# Shaping a minibinder against a FliG C-terminal domain protein

The target is a FliG C-terminal domain-containing protein from Paracoccaceae.

Target sequence: MSAQDESFADGVRKAIFTFAHIHERLNPRDVPKVLREVPQNDLVTALAAALPVPDSDEGRSAEFLLANMSQRMAATLRDEVETRGKVKMKDAESAMAAVVASLRDLVDAGEISLVTDDDEE

Starting minibinder: SSLSFEIRLRFLAARIRAYFRVLYDIMKKYGPDSPQSKQLKIFIRKKAGDEYESIVRKHEEARRRQ

This is the structural model for those sequences.
Amino acid sequence: MSAQDESFADGVRKAIFTFAHIHERLNPRDVPKVLREVPQNDLVTALAAALPVPDSDEGRSAEFLLANMSQRMAATLRDEVETRGKVKMKDAESAMAAVVASLRDLVDAGEISLVTDDDEE
Amino acid sequence: SSLSFEIRLRFLAARIRAYFRVLYDIMKKYGPDSPQSKQLKIFIRKKAGDEYESIVRKHEEARRRQ
Repeated sequence: MSAQDESFADGVRKAIFTFAHIHERLNPRDVPKVLREVPQNDLVTALAAALPVPDSDEGRSAEFLLANMSQRMAATLRDEVETRGKVKMKDAESAMAAVVASLRDLVDAGEISLVTDDDEE
Repeated sequence: SSLSFEIRLRFLAARIRAYFRVLYDIMKKYGPDSPQSKQLKIFIRKKAGDEYESIVRKHEEARRRQ
């Protein structure tokens, strides 16, 4: 395996990352950093779509985010999610993509690192 | 539970769209028949397949508990 192939494979693993992967790939300690960068409307919309489906990886990521912020912020967001109600799947997809974009920006800036299979220890 | 199965599949579809956006960028950069594009196609197929099977397995487990 050439150095070029290893670099490409690593780049693919970093690029293939969605909202569904947050609960496995984001360090709990980095959640506040991500939340600071995410527009609140996008965060609320993503949570509103994902929280009703706790069996999904998107639902697990939503609960993971709420579990790793202050209790006051989590309560505020849960109230906003309840007020928002049902969201269209198109809006959910856009909002989840926006959350990931903010997270991606932090990774690209070197401010956070994503957990990989090699880092599970 | 059975309602959540349909939604989990809709979420999977959205994930797959994101994967193909990455593939499109790689195909533009290296060419559609390049080793890079071929490797990514294989990776996406495996990843999406594994994610689908996970959704099906969890759905079947939930049905058995009901």

Every structure and every effect on binding here is a prediction model's presumably sensible guess, and none has been measured.

## Helix 1 and its neighbors on helix 2

The first step makes F11D/A14V in the binder's helix 1, and predicted affinity falls sharply. The original F11 nestles among the target's V53, S56, E58, M89 and M96, while A14 rests against target E93. The mutant cannot be placed reliably. A charged aspartate probably suits neither the greasy methionines nor the acidic E58, though this step cannot separate the two mutations.

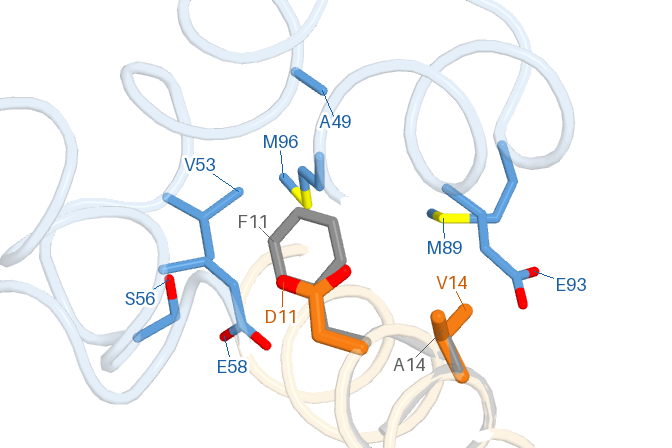
F11D/A14V overlaid on the earlier pose near target V53, E58, M89, E93 and M96, with old side chains gray, new ones orange and target residues blue. The close-ups each come from a single predicted structure, whose polar contacts are dashed; some don't hold up in repeat predictions, and the text doesn't count them.

Next comes R15L/I26T, which badly underperforms the starting design in silico. Binder R15 lies against target T18 and A20 and forms a salt bridge with E58, and binder I26 touches target F8. Leucine cannot make that bridge, and threonine offers less hydrophobic surface. Either loss could explain why no convincing complex emerges.

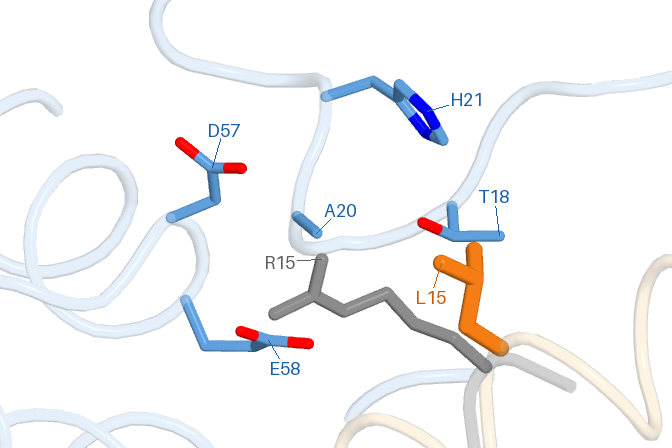
R15L beside target T18, A20, H21, D57 and E58.

With F11Y/L40Q, predicted affinity falls. The binder adopts a different pose: Y11 meets target F8 instead of the patch around M96. On helix 2, L40 had touched target V12, whereas Q40 contacts target F17 and T18 and hydrogen bonds to the F17 backbone. Adding polar groups at these hydrophobic contacts may make the original arrangement less favorable.

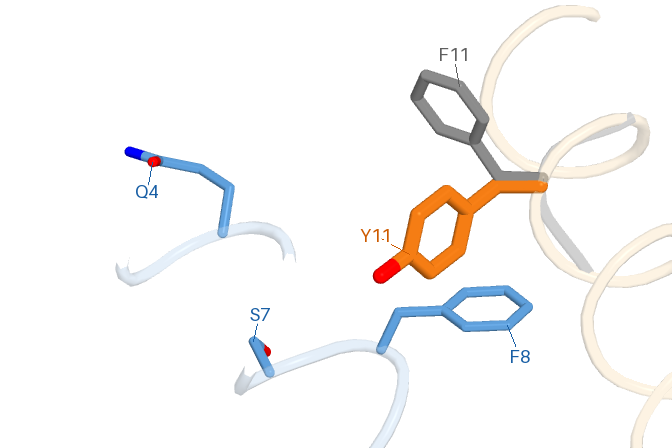
F11Y near target Q4, S7 and F8, with the old binder overlaid on the new pose.

I7L/Q39V underperforms by a wide margin in silico. Binder L7 touches target V53 just as isoleucine did, and position 39 trades a glancing contact with target F8 for one with A9. Binder F11 also loses touch with target S56. These modest shifts do not readily explain so large a drop.

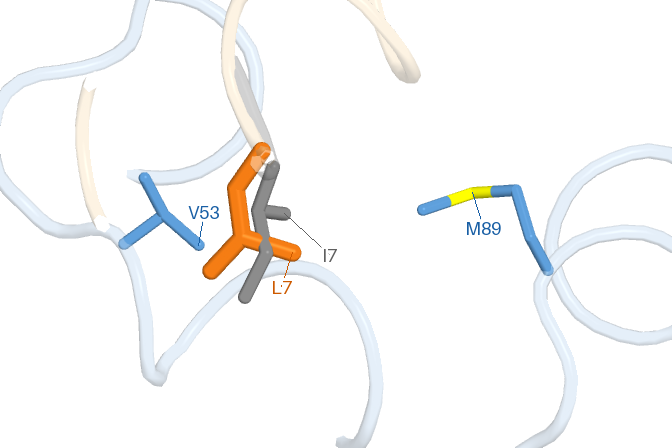
I7L next to target V53 and M89.

F11R/V22W sends predicted affinity steeply down. Arginine puts a charge where the F11 ring met the target's valine and methionines, and tryptophan adds considerable bulk where V22 fitted against target I16. Either could disrupt the fit, and the model finds no dependable pose. The starting sequence remains the best design so far.

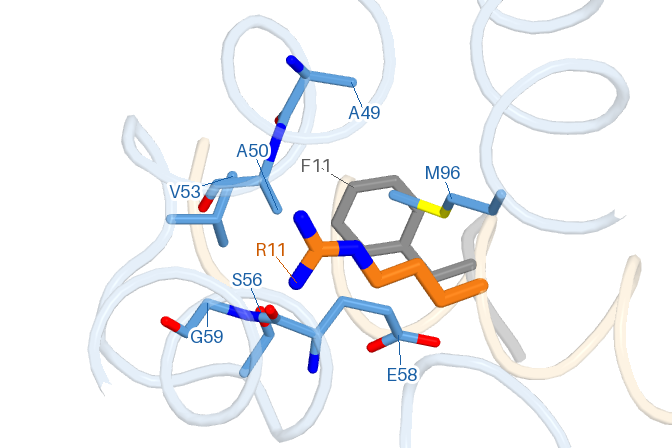
F11R overlaid on the earlier pose, among target A49, V53, S56, E58 and M96.

## Around the target's M89, V12 and F8

The next step, R10E/L40A, outperforms the starting design in silico. Binder position 10 keeps its contact with target M89 despite the charge reversal. The small A40 only grazes target V12, which leucine had pressed against, and binder I44 now reaches target I16. Less bulk may let helix 2 settle differently, but neither mutation can take sole credit. Both are carried forward.

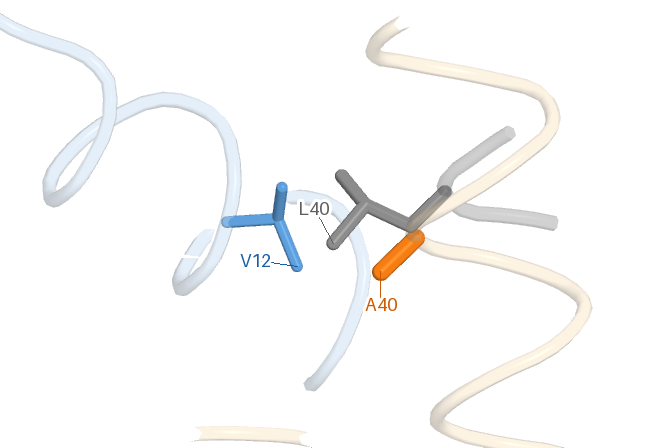
L40A opposite target V12.

On this new background, E10I makes predicted affinity fall a long way. Isoleucine still touches target M89, but binder F11 loses M89 and S56, and binder R8 loses S56 too. A new contact between binder I26 and target V12 does not compensate. Unlike arginine or glutamate, isoleucine branches close to the backbone, which may disturb the seating of neighboring F11.

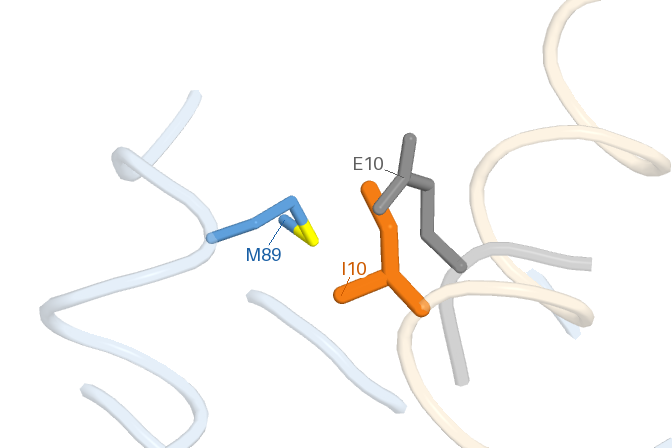
E10I alongside target M89.

Q36E leaves predicted affinity about where it was. Glutamine and glutamate are nearly the same shape, and both lean against target F8 from helix 2, so the added charge seems to matter little. The best design so far keeps Q36.

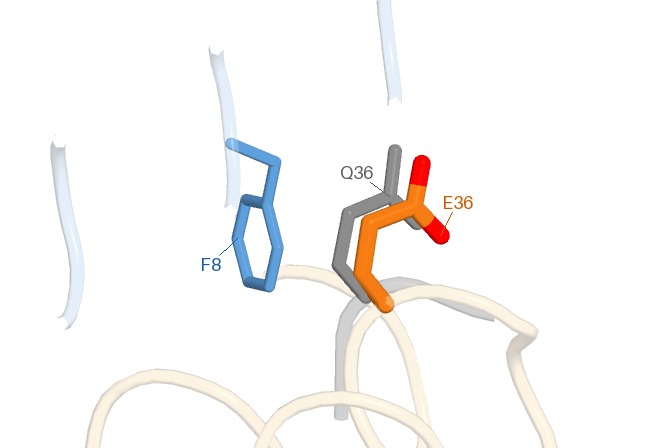
Q36E beside target F8.

A14V, now on its own, performs on a par with the best design so far in silico. Valine preserves the contact with target E93 and adds one with M89, without a clear benefit, and is not retained. This tolerance suggests that F11D was the damaging half of the first step.

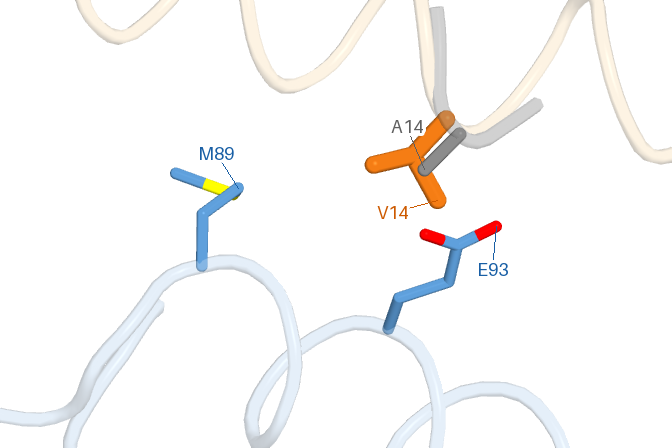
A14V with target M89 and E93.

Predicted affinity plunges with I7M/R15M, and no trustworthy pose remains. Methionine could plausibly stand in for binder I7 against target V53, but it cannot reproduce the salt bridge from binder R15 to target E58. Both replacements of R15 have now cost the binder its pose, which implicates the arginine, although each came with another mutation.

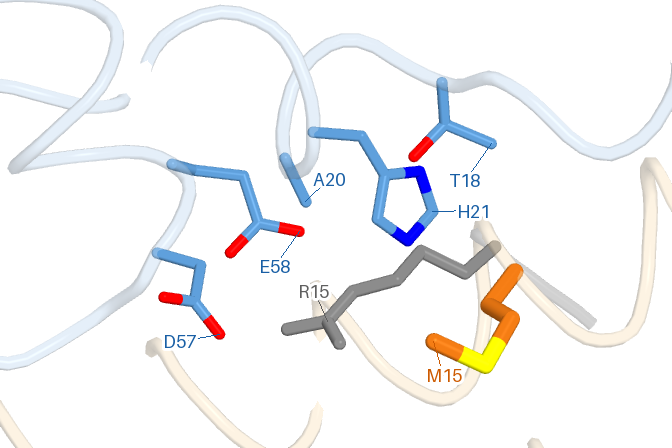
R15M overlaid on the earlier pose near target T18, A20 and E58.

Q36G underperforms in silico. Without a side chain, binder position 36 hardly reaches target F8, and binder Q39 loses that ring as well, although I26 gains a contact with target V12. Since glutamine and glutamate both serve here, the position seems to need some bulk against F8. Glycine may also loosen the helix.

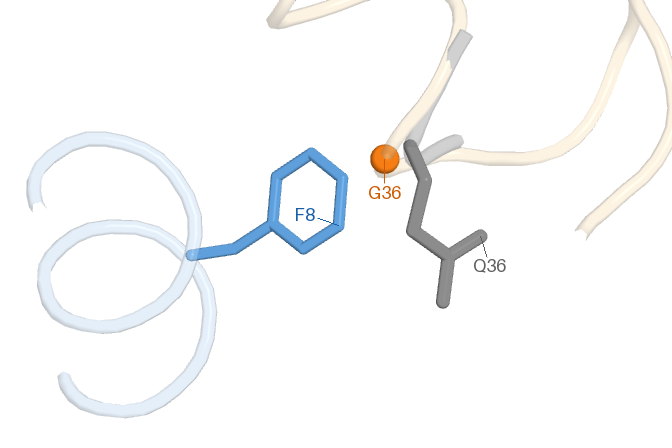
Q36G across from target F8.

## The target's R13 and its D55 loop

F43E, in helix 2, raises predicted affinity. The phenylalanine lay against target V12, R13 and I16. Glutamate gives up I16, keeps V12 and R13, adds A9 and forms a salt bridge with R13, while binder A40 closes onto target V12. The likely advantage is that glutamate's carbon stem still provides contact while its tip pairs with the arginine's positive charge. F43E joins R10E/L40A in the best design so far.

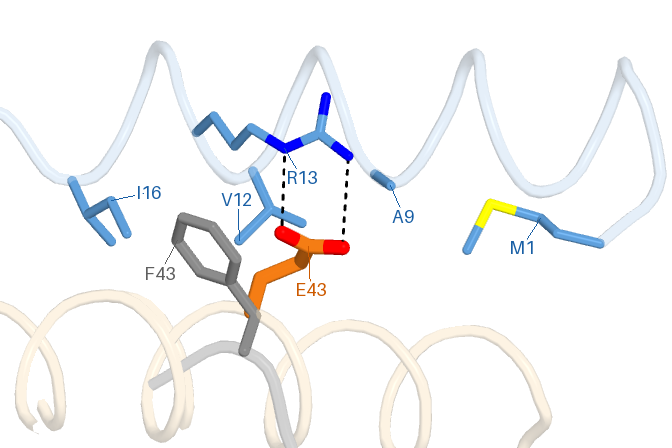
F43E among target M1, A9, V12, R13 and I16.

Near the start of helix 1, S4R/R8N makes no real difference in silico. Binder S4 had hydrogen bonded to target D55, whereas R4 rests on target P54. Shortening R8 to asparagine keeps target S56 but lets go of D55. The contacts with D55 therefore look replaceable, and the pair is not carried forward.

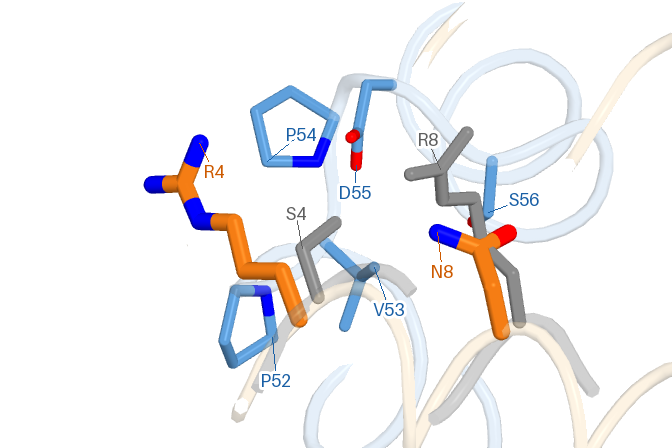
S4R/R8N along target P52, V53, P54, D55 and S56.

## The target's I16 and H21, and the flanking helices

E10D/Y19L heavily underperforms the best design so far in silico. D10 still touches target M89, and L19 still touches target I16 and T18, but the tyrosine's contact and hydrogen bond with target H21 disappear. Elsewhere, binder S4, V22 and I26 lose their links to target D55, A15 and F8, respectively. Losing the tyrosine's reach and hydroxyl is a plausible cause, though the shorter D10 may contribute.

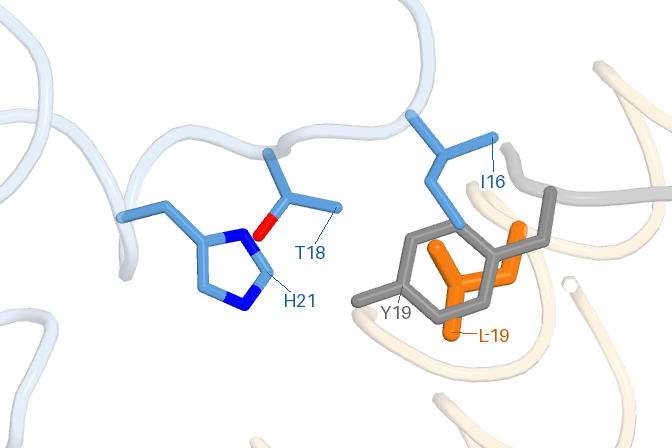
Y19L facing target I16, T18 and H21.

Predicted affinity holds steady with E10Q/I44V. Glutamine maintains the contact with target M89, while the smaller valine only brushes target I16, where isoleucine had fitted closely. Neither the negative charge at binder position 10 nor the full contact at 44 appears essential. E10 and I44 stay.

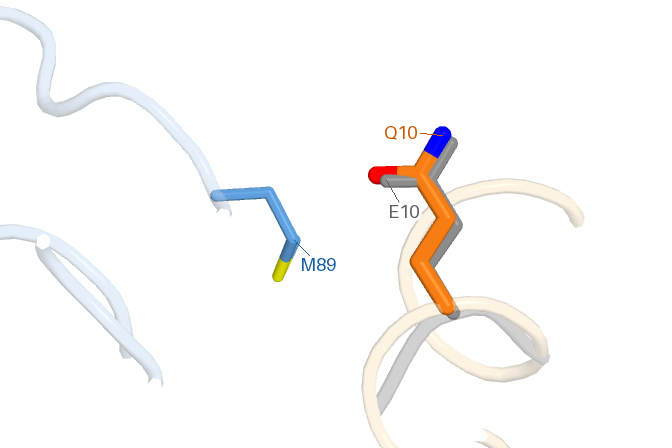
E10Q next to target M89.

K47M brings a large fall in predicted affinity. From helix 2, lysine reaches both I16 and H21 on the target, but methionine retains only I16. Further along the helix, binder A40 loses target V12 and binder E43 loses target A9. Lysine's charged tip may help position this whole stretch in a way that a neutral chain of similar length cannot.

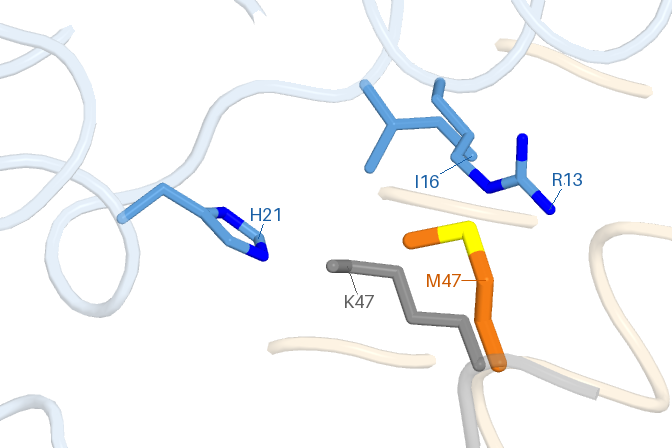
K47M near target R13, I16 and H21.

Q36E/K47R underperforms in silico. E36 stays against target F8. R47 keeps target I16 and hydrogen bonds to the backbone of R13, but loses H21, and binder V22 slips off target I16. Because Q36E alone was neutral earlier, K47R is the likelier cause. Positive charge seems insufficient here, and both substitutes for lysine give up H21.

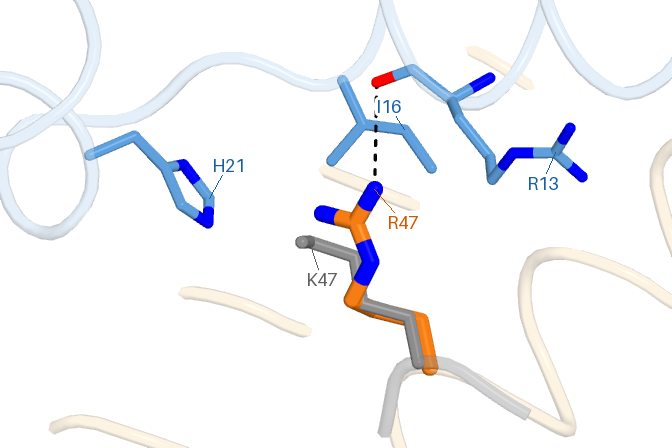
K47R with target R13, I16 and H21.

With E10R/Q39I, predicted affinity is essentially unchanged. Arginine touches target M89 as glutamate did, and I39 adds target D5 to the F8 and A9 contacts that glutamine made. Neither is adopted. The tolerated return to arginine hints that L40A drove the earlier gain from R10E/L40A, although Q39I could be masking a cost.

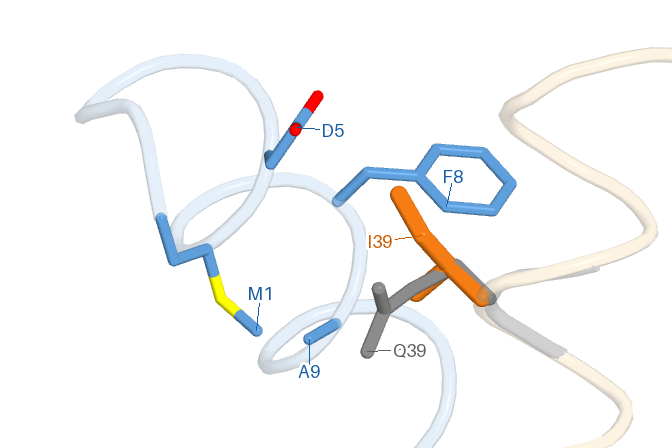
Q39I beside target M1, D5, F8 and A9.

## The whole interface

The best design overall carries R10E/L40A/F43E. It far outperforms the starting design in silico, and its interface is predicted with confidence.

Final sequence: SSLSFEIRLEFLAARIRAYFRVLYDIMKKYGPDSPQSKQAKIEIRKKAGDEYESIVRKHEEARRRQ

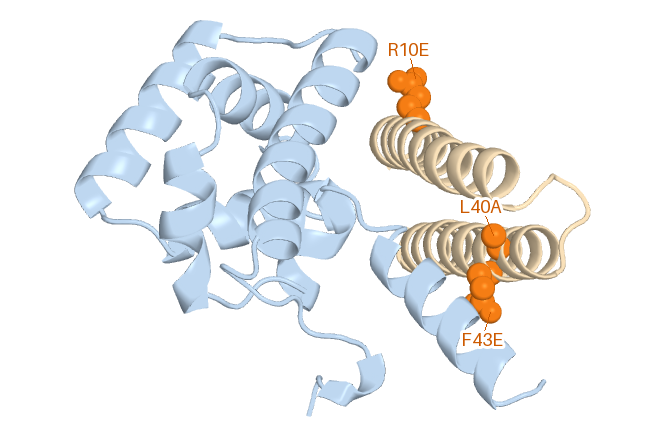
The final complex, with the target pale blue, the binder pale orange and side chains that differ from the start as orange spheres.

On the binder's helix 1, the predictions favor phenylalanine at 11 against the target's V53, M89 and M96, arginine at 15 to pair with target E58, and tyrosine at 19 to hydrogen bond with target H21. These appear to carry the interface, though each was only changed alongside another residue. Binder R17 also forms a salt bridge with target E93, but its importance is untested.

On helix 2, they favor glutamate at 43 opposite target R13, lysine at 47 against target I16 and H21, and probably a small residue at 40 facing target V12. Binder position 36 does equally well with glutamine or glutamate against target F8.

There is some freedom at binder positions 4, 8, 14 and 44, and position 10 accepts long polar side chains of either charge or none. The predictions argue against isoleucine at 10, charged or more polar groups at 11, loss of the charge at 15, glycine at 36, and even a conservative replacement for K47.